Editing an antibody Fv against a bacterial STAS domain

The starting design is an antibody Fv with a run of six leucines in its first heavy-chain binding loop. It has no well-defined position on its target, a bacterial STAS domain-containing protein. Nothing here is measured in the lab: every structure is computed, and each effect is judged from the predicted interface.

Target: MGHFQVDIQFADDVAIFKTSGYINDLGGEKIEKQCEDVLREGYRKVIINLSDSPIINSIGISILIGIVDRINKAEGNVFFTNVTNSNSRVFDFMGLSKYAPIFRTVEDAVRHVSGQA

Starting design: VH: EVQLQESGPSLVKPSQTLSLTCSVTGDLLLLLLLSWIRKFPGNKLEYMGYILEDGSTNYHPSLKSRISITRDTSKNQHYLQLSSVTTEDTATYYCANFFGLYWGEGTLVTVSA VL: DIVLTQSPATLSVTPGDSVSLSCRASQSVGIRLHWYQQKSHESPRLLIKYVSTRQSGIPSRFSGSGSGTDFTLSINSVETEDFGMYFCQQIYSKTITFGGGTKLEIK

Backbone model:
Amino acid sequence: MGHFQVDIQFADDVAIFKTSGYINDLGGEKIEKQCEDVLREGYRKVIINLSDSPIINSIGISILIGIVDRINKAEGNVFFTNVTNSNSRVFDFMGLSKYAPIFRTVEDAVRHVSGQA
Amino acid sequence: EVQLQESGPSLVKPSQTLSLTCSVTGDLLLLLLLSWIRKFPGNKLEYMGYILEDGSTNYHPSLKSRISITRDTSKNQHYLQLSSVTTEDTATYYCANFFGLYWGEGTLVTVSA
Amino acid sequence: DIVLTQSPATLSVTPGDSVSLSCRASQSVGIRLHWYQQKSHESPRLLIKYVSTRQSGIPSRFSGSGSGTDFTLSINSVETEDFGMYFCQQIYSKTITFGGGTKLEIK
């Protein structure tokens, strides 16, 4: 019964995801489904807190890249927080951090998003 | 600074097992996430399979009974084994990272009596 | 298996021409479609990821478009170094597949 969870909170026009567990194909697909749902509801700013998901496999990373691309094409923004050094290196290597900035904490990301308004 | 290099025999006889090694230098993340792809005469590509960070594999269904992809992270190497080869397995074999950003130079393997 | 059908199989053009290469999927792949270039005696090179995102270092004359089942790679003003094979790839399914390829050759 190891299971993956996505808890979603909303702050104004920002959707804040907190994932818990291993981001593999199953976990990544759950994040993707939740992203599609919030996009359908009109949200375009998404913060993904990875503090409880330090392990992400290559399929999970591929799905996260696709999520960022999807939201950017909808003229939205994605921000990651609490990313391990290992995962941050992959995000930088793929060029993802240019299109989905990484912040140390959710509070930092929220402050950034609020300054953009 | 990231390098992938395939090695192994260039000639294999029918019914034998084709064994190839992919040696990786540079990024440690690439050591966990490699794929094997082959290019047939006639410029057709086949994605043979991949191995994930947790050691799980995914193989093309047409190869599933004959293919094994493994790795040895202490040696920075990944391995392809393809058993019971026929002349239809003649191809250039590539290792590549899962994201398609880095490819080995490829190695031509001919299956011939 | 998701079949990717590329057309035309061969495009003969003069440098300076603008071209479009088609990739049609047998079922929807969403945005999980990539384009690769392979020149003679070279390994494949990722050009476009996720339908339309150019890989770092790829010239702006390459662009991608489409969604679902119909995808296009466009090359504005083909240069001599662009001749070679072009493949689409889907990563929607766990069984990753390539298209049959389009050969871009000099007229």

Residues are numbered sequentially along each chain, not by an antibody scheme. Each step is compared with the working design, the best one so far.

Step 1. The first edits are heavy-chain aspartate 54 to glutamine and phenylalanine 99 to valine, neither residue having contacts we can trust. The pair is predicted to diminish binding and is dropped. A charge and an aromatic ring are gone, but with the Fv still unplaced, the structure offers no explanation.

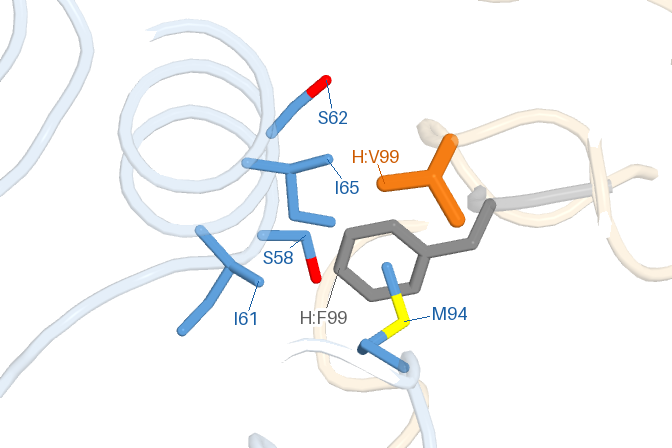
Heavy-chain phenylalanine 99 to valine near target Ser58, Ile61, Ser62 and Met94, with the old side chain gray, the new one orange and target residues blue. Throughout, dashed lines are the polar contacts of just the one model drawn; the description keeps to bonds found in a majority of the models.

Step 2. Heavy-chain leucine 52 to asparagine and leucine 101 to glutamine put amides in place of two hydrophobic side chains with no known partners. By the model, this variant is less likely to bind. Its position is as uncertain as before, and we keep the starting design.

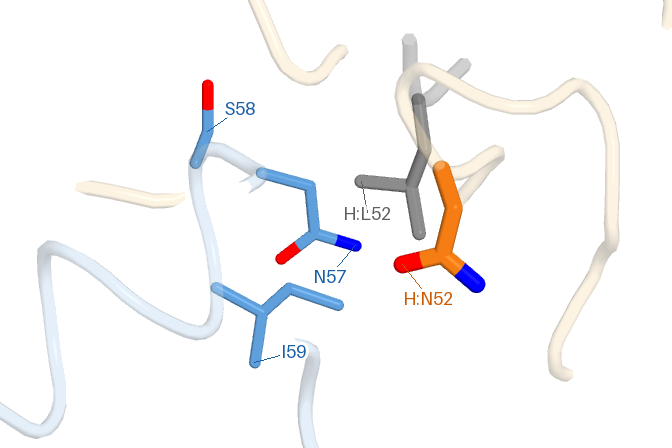
Heavy-chain leucine 52 to asparagine, with target Asn57, Ser58 and Ile59.

Step 3. Next come heavy-chain leucine 101 to serine and light-chain isoleucine 91 to leucine, in the third loop of each chain and again without established contacts. The combination is predicted to be harmful and is discarded. No dependable pose emerges to show why.

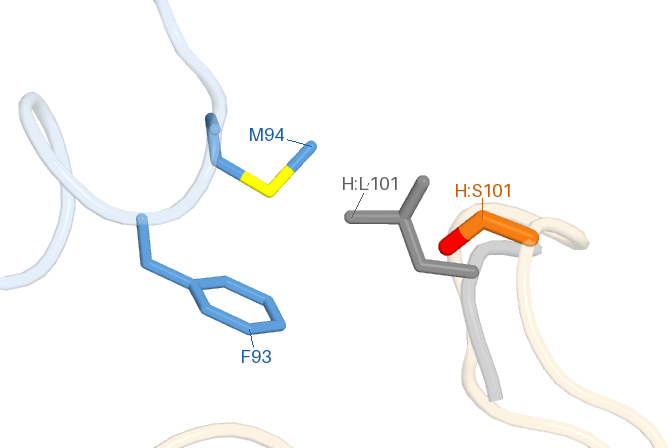
Heavy-chain leucine 101 to serine beside target Phe93 and Met94.

Step 4. Heavy-chain leucine 52 to methionine and glutamate 53 to leucine accompany light-chain tyrosine 50 to isoleucine. All three sit in second loops and have no assignable partners. Predicted binding diminishes, so none is kept. The edits replace two hydrogen-bonding side chains with greasy ones, yet the Fv still does not settle.

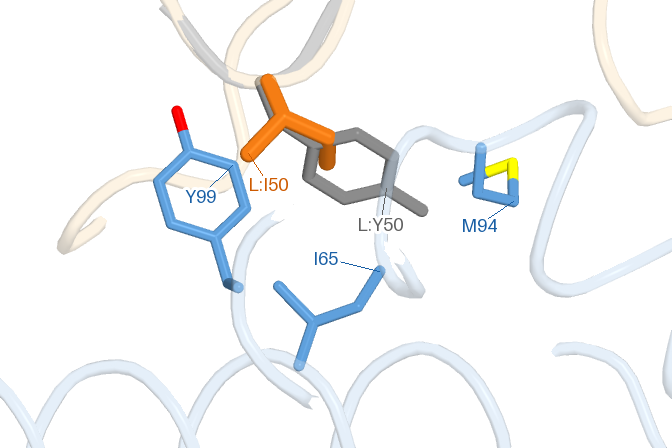
Light-chain tyrosine 50 to isoleucine near target Ile65, Met94 and Tyr99, with the old binder overlaid on the new pose.

Step 5. Heavy-chain leucine 30 to alanine and light-chain glycine 30 to tyrosine alter the first loop of each chain, where no contacts are defined. They are predicted to boost binding greatly, and the variant becomes the working design. The Fv now has a definite pose. Heavy-chain Ala30 rests on target Phe93, while light-chain Tyr30 lies against target Glu32 and Glu36 and hydrogen-bonds to Glu36. The tyrosine plausibly supplies an anchor that glycine could not, though trimming the leucine may also help the fit.

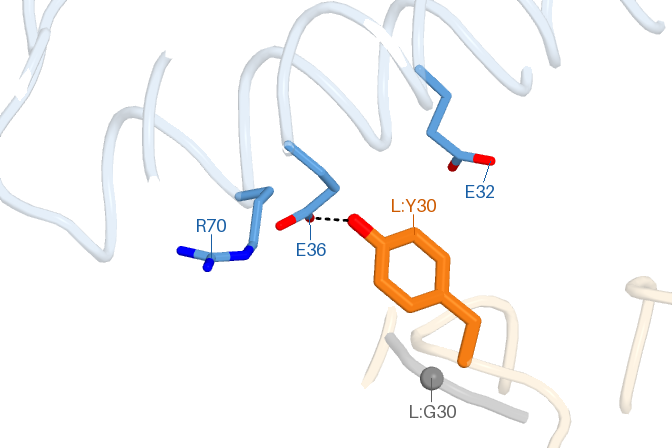
Light-chain glycine 30 to tyrosine, with target Glu32, Glu36 and Arg70.

Step 6. The edits are heavy-chain phenylalanine 99 to glycine and light-chain serine 52 to isoleucine. The phenylalanine sits against target Ser58, Ile61, Ser62 and Met94, whereas the serine only grazes Asp69 and Lys73. The model finds binding far less likely, and both are dropped. The pose dissolves. Removing a well-packed ring is the obvious suspect, although isoleucine is also a poor match for two charged neighbors.

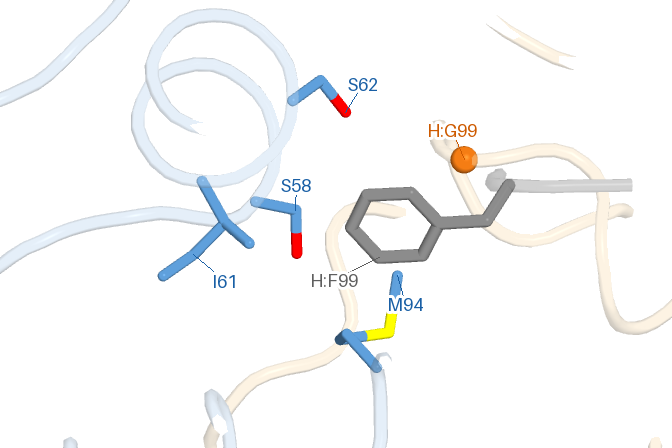
Heavy-chain phenylalanine 99 to glycine amid target Ser58, Ile61, Ser62 and Met94.

Step 7. Heavy-chain phenylalanine 99 to serine joins light-chain tyrosine 30 to phenylalanine and tyrosine 50 to phenylalanine. Phe99 and Tyr30 have the contacts just described. Tyr50 lies along target Ile65, Gly66 and Asp69 and hydrogen-bonds to both the side chain and backbone of Ser62. The set is predicted to be very harmful and is rejected. No reliable placement survives, perhaps because a ring and two bonding hydroxyls disappear together.

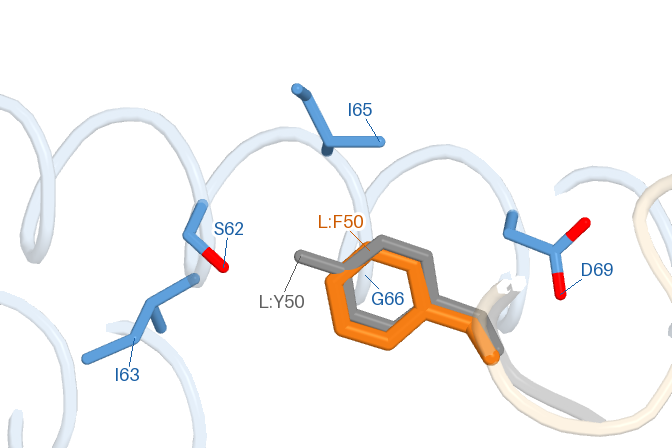
Light-chain tyrosine 50 to phenylalanine near target Ser62, Ile65, Gly66 and Asp69, with the variant overlaid on the earlier pose.

Step 8. Heavy-chain leucine 52 to valine shortens a side chain resting on target Ile59, and light-chain tyrosine 92 to lysine changes one with no persistent contact. A large boost in binding is predicted, and both are carried forward. Val52 only brushes target Asn57 and Ile59, and Lys92 finds no steady partner. Elsewhere, heavy-chain Val2 and Asp27 reach target Phe93, and Leu29 reaches Val90. Heavy-chain Leu101 leaves target Met94, and light-chain Tyr50 loses its bond to the Ser62 side chain. The benefit seems indirect, perhaps a reseating of the Fv.

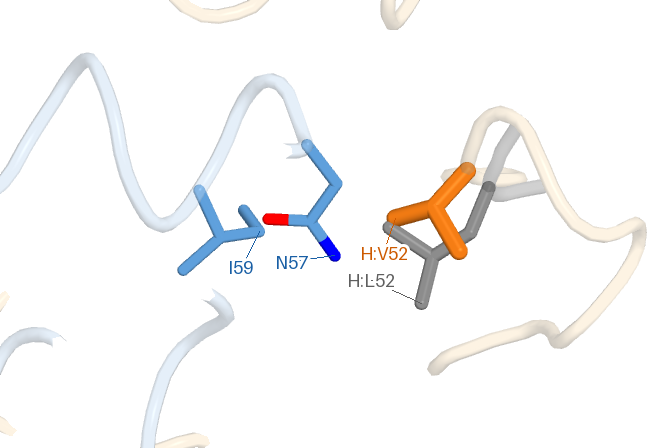
Heavy-chain leucine 52 to valine beside target Asn57 and Ile59.

Step 9. Heavy-chain tyrosine 50 to glutamine and aspartate 54 to glutamine come with light-chain tyrosine 50 to phenylalanine. The heavy-chain tyrosine covers target Ile59, and the aspartate skims Tyr22. The light-chain tyrosine still lies along the helix, bonding to the target's Ser62 backbone and, through its own backbone, to Lys73. Predicted binding falls sharply, so the working design stays. The pose becomes uncertain, which could reflect the lost ring over Ile59, the lost light-chain hydroxyl, or both.

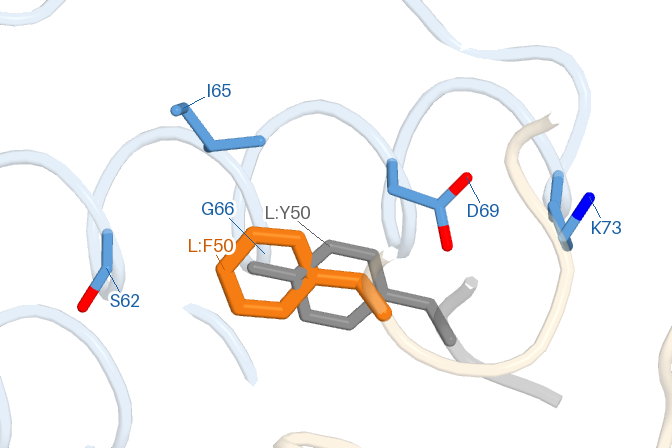
Light-chain tyrosine 50 to phenylalanine, with target Ser62, Ile65, Gly66, Asp69 and Lys73.

Step 10. Light-chain tyrosine 50 to phenylalanine is now combined with heavy-chain leucine 32 to isoleucine and glutamate 53 to proline. Leu32 touches target Val90, while Glu53 lies against Asn57 and Ser58, hydrogen-bonding to the latter's side chain and backbone. These edits are predicted to diminish binding greatly and are discarded. The Fv has no clear position. Proline cannot replace the glutamate's bonds and may distort the loop. Phenylalanine at light-chain 50 keeps appearing in unplaced variants, but never as the sole edit.

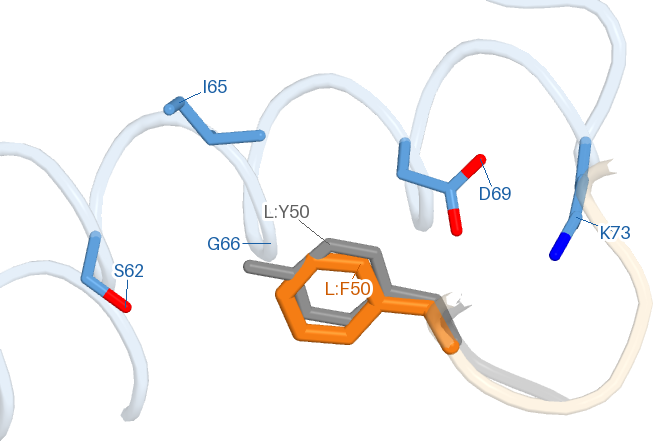
Light-chain tyrosine 50 to phenylalanine, overlaid on the earlier pose beside target Ser62, Ile65, Gly66, Asp69 and Lys73.

Step 11. We have heavy-chain phenylalanine 98 to glutamine and light-chain threonine 53 to valine. The ring contacts target Ile59 and Ser62, and the threonine hydrogen-bonds to Asp69 and Lys73. The variant is much less likely to bind, by the model, and is set aside. The pose is lost. Both edits plausibly mismatch the surface, putting an amide against isoleucine and a methyl where a hydroxyl served two charged groups.

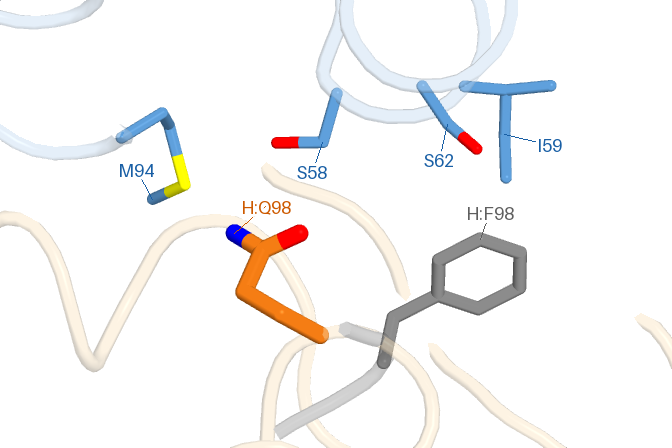
Heavy-chain phenylalanine 98 to glutamine near target Ser58, Ile59, Ser62 and Met94, with the variant overlaid on the earlier pose.

Step 12. Heavy-chain aspartate 27 to isoleucine changes a neighbor of target Phe93, and heavy-chain glutamate 53 to histidine replaces the partner of Ser58. The prediction is of severe harm, and neither is kept. The Fv sits differently, with Ile27 on target Asp69 and His53 on Met94. Losing the bonds to Ser58 may release the earlier arrangement, suggesting that the glutamate helps orient the binder.

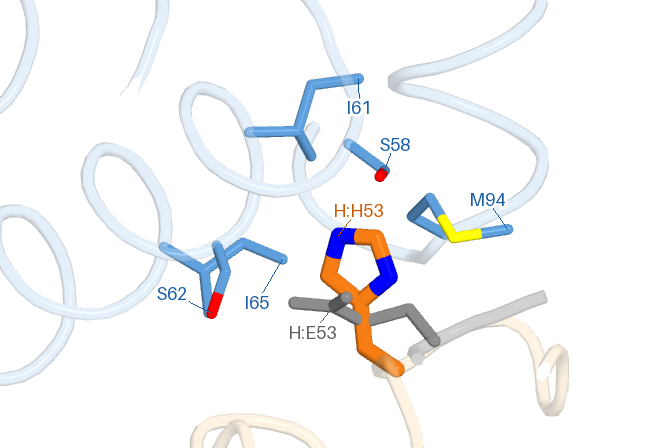
Heavy-chain glutamate 53 to histidine near target Ser58, Ile61, Ser62 and Met94, with the old binder overlaid on the new pose.

Step 13. Heavy-chain leucine 28 to serine and valine 52 to asparagine accompany light-chain arginine 32 to tyrosine. Leu28 has no lasting contact, Val52 grazes target Asn57 and Ile59, and Arg32 forms a salt bridge with target Glu32. Together they are predicted to be helpful, giving a new working design. Ser28 remains free and Asn52 just reaches Asn57, but Tyr32 hydrogen-bonds to Glu32 and leans on both it and Ile63. Heavy-chain Phe98 shifts from target Ser62 to Ser58, and light-chain Lys94 meets target Asp25. The tyrosine is the likeliest contributor, since it keeps a polar link while adding hydrophobic contact.

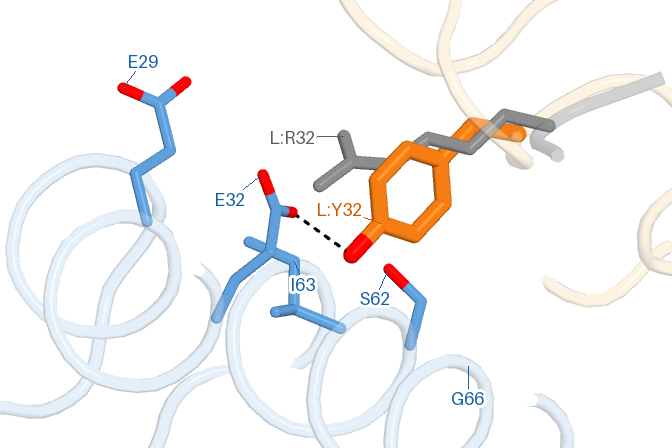
Light-chain arginine 32 to tyrosine, with target Glu29, Glu32, Ser62 and Ile63.

Step 14. Light-chain tyrosine 30 to serine and tyrosine 32 to arginine replace the rings lying on target Glu32, Glu36 and Ile63. The model predicts a steep drop in binding, and the tyrosines stay. The variant has no settled pose. Because Arg32 supported a pose earlier, the loss of Tyr30 probably matters most. Serine keeps a hydroxyl but lacks the reach and the packing surface.

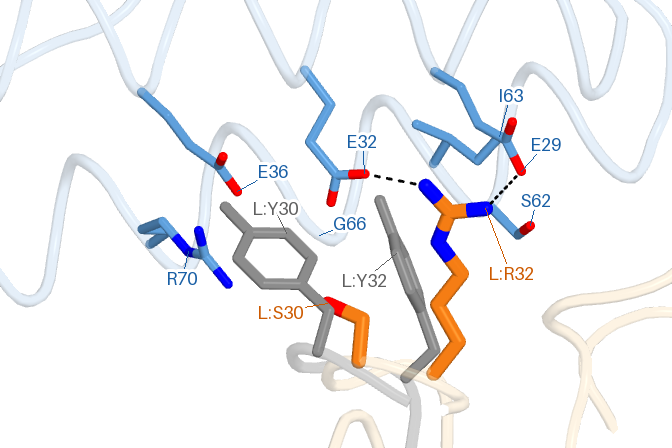
Light-chain tyrosine 30 to serine and tyrosine 32 to arginine, with target Glu32, Glu36 and Ile63.

Step 15. Heavy-chain leucine 33 to glycine removes a side chain resting on target Ser58, and heavy-chain asparagine 52 to valine changes one that skims Asn57. Binding becomes more likely, by the model, and both edits enter the working design. The Gly33 backbone hydrogen-bonds to Ser58 and Val52 settles on Ile59, although heavy-chain Phe99 loses touch with target Ser62. Shedding the leucine may let the loop approach more closely, while valine suits the hydrophobic Ile59.

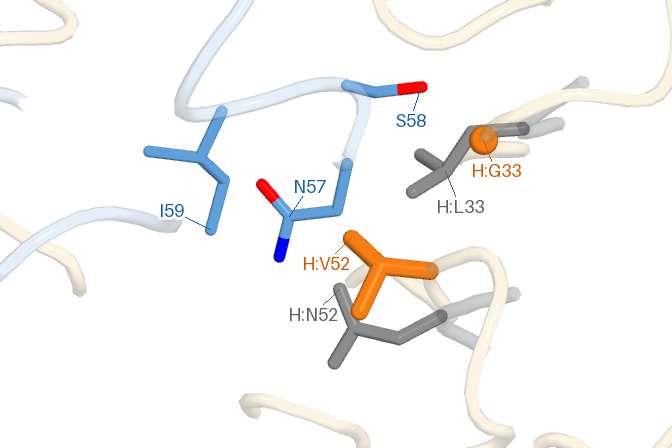
Heavy-chain leucine 33 to glycine and asparagine 52 to valine, with target Asn57, Ser58 and Ile59.

Step 16. The edits are heavy-chain leucine 101 to arginine and light-chain serine 52 to alanine. By now the leucine is back on target Met94, and the serine hydrogen-bonds to Lys73. The pair is predicted to diminish binding and is dropped. Arg101 holds no steady contact and Ala52 merely brushes Lys73, though heavy-chain Phe99 regains Ser62. Either lost interaction could account for the cost.

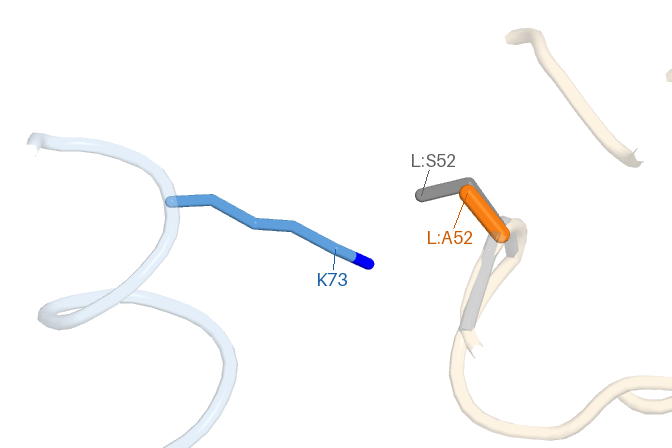
Light-chain serine 52 to alanine beside target Lys73.

Step 17. Heavy-chain phenylalanine 99 to leucine and tyrosine 102 to isoleucine join light-chain tyrosine 50 to serine. Phe99 contacts target Ser58, Ile61 and Met94, Tyr102 contacts Phe93, and Tyr50 spans Ser62 to Lys73. This is predicted to be harmful, so the working design stands. Leu99 touches target Ser62, Ile65 and Met94, Ile102 keeps Phe93, and Ser50 bonds to Asp69. Light-chain Lys49 and Thr53 gain packing on target Ile65 and Asp69, respectively. The smaller side chains preserve an interface but probably fill it less well than the rings.

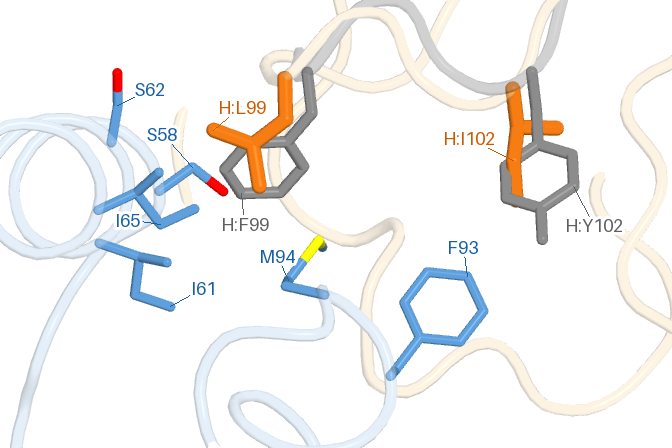
Heavy-chain phenylalanine 99 to leucine and tyrosine 102 to isoleucine, with target Ile61, Ile65, Phe93 and Met94.

Step 18. Heavy-chain aspartate 27 to glutamate, leucine 29 to phenylalanine and leucine 32 to tyrosine enlarge three first-loop residues. Asp27 touches target Phe93, Leu32 touches Val90, and Leu29 touches both. The set is predicted to be harmless but no real help, and is not adopted. Glu27 only grazes Phe93, Phe29 has no lasting partner, and Tyr32 moves onto Phe93. The new ring contact may offset those lost.

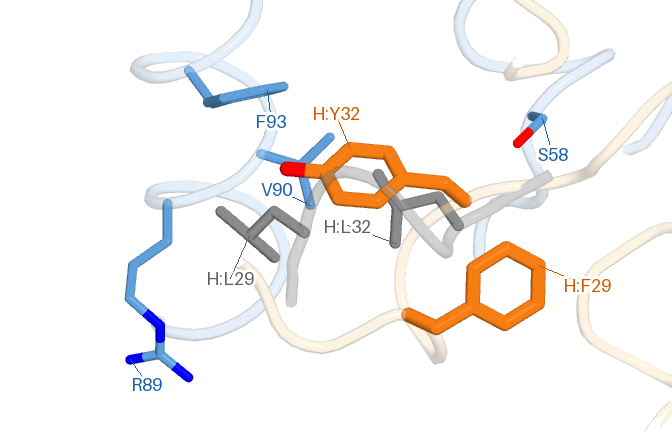
Heavy-chain leucine 29 to phenylalanine and leucine 32 to tyrosine, with target Arg89, Val90 and Phe93.

The best design overall comes from step 15. It has a confidently modelled interface and is predicted to bind far better than the start. It carries Ser28, Ala30, Gly33 and Val52 in the heavy chain, and Tyr30, Tyr32 and Lys92 in the light chain.

Final design: VH: EVQLQESGPSLVKPSQTLSLTCSVTGDSLALLGLSWIRKFPGNKLEYMGYIVEDGSTNYHPSLKSRISITRDTSKNQHYLQLSSVTTEDTATYYCANFFGLYWGEGTLVTVSA VL: DIVLTQSPATLSVTPGDSVSLSCRASQSVYIYLHWYQQKSHESPRLLIKYVSTRQSGIPSRFSGSGSGTDFTLSINSVETEDFGMYFCQQIKSKTITFGGGTKLEIK

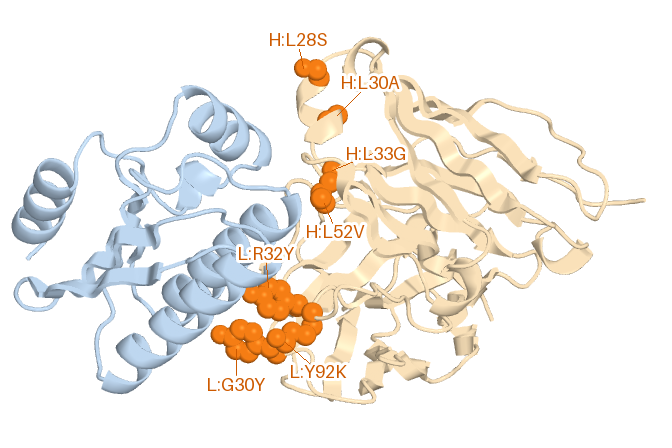
The whole final complex, with the target pale blue, the binder pale orange and side chains that differ from the start as orange spheres.

What does this target want? Every step combines edits, so preferences at single positions are inferences. The predictions favor hydrophobic cover for target Ile59, Ile61, Val90, Phe93 and Met94. The heavy chain supplies it with rings at 50, 98, 99 and 102, leucines at 29, 32 and 101, and a compact valine at 52. At target Ser58, they favor hydrogen bonds from heavy-chain Glu53 and the backbone of a glycine at 33.

On the light chain, the predictions favor side chains that both pack and hydrogen-bond: tyrosines at 30 and 32 against target Glu32 and Glu36, and at 50 along the helix from Ser62 to Asp69. Small hydroxyl-bearing residues at 52 and 53 suit target Asp69 and Lys73. Light-chain Lys94 adds a salt bridge to target Asp25, and heavy-chain Asp54 a hydrogen bond to target Tyr22.

The predictions argue against stripping those light-chain hydroxyls, shrinking heavy-chain Phe98 or Phe99, replacing Glu53, or putting a polar residue at heavy-chain 101. Extra bulk in the first heavy-chain loop brings no predicted gain, and the design the model prefers has that loop trimmed.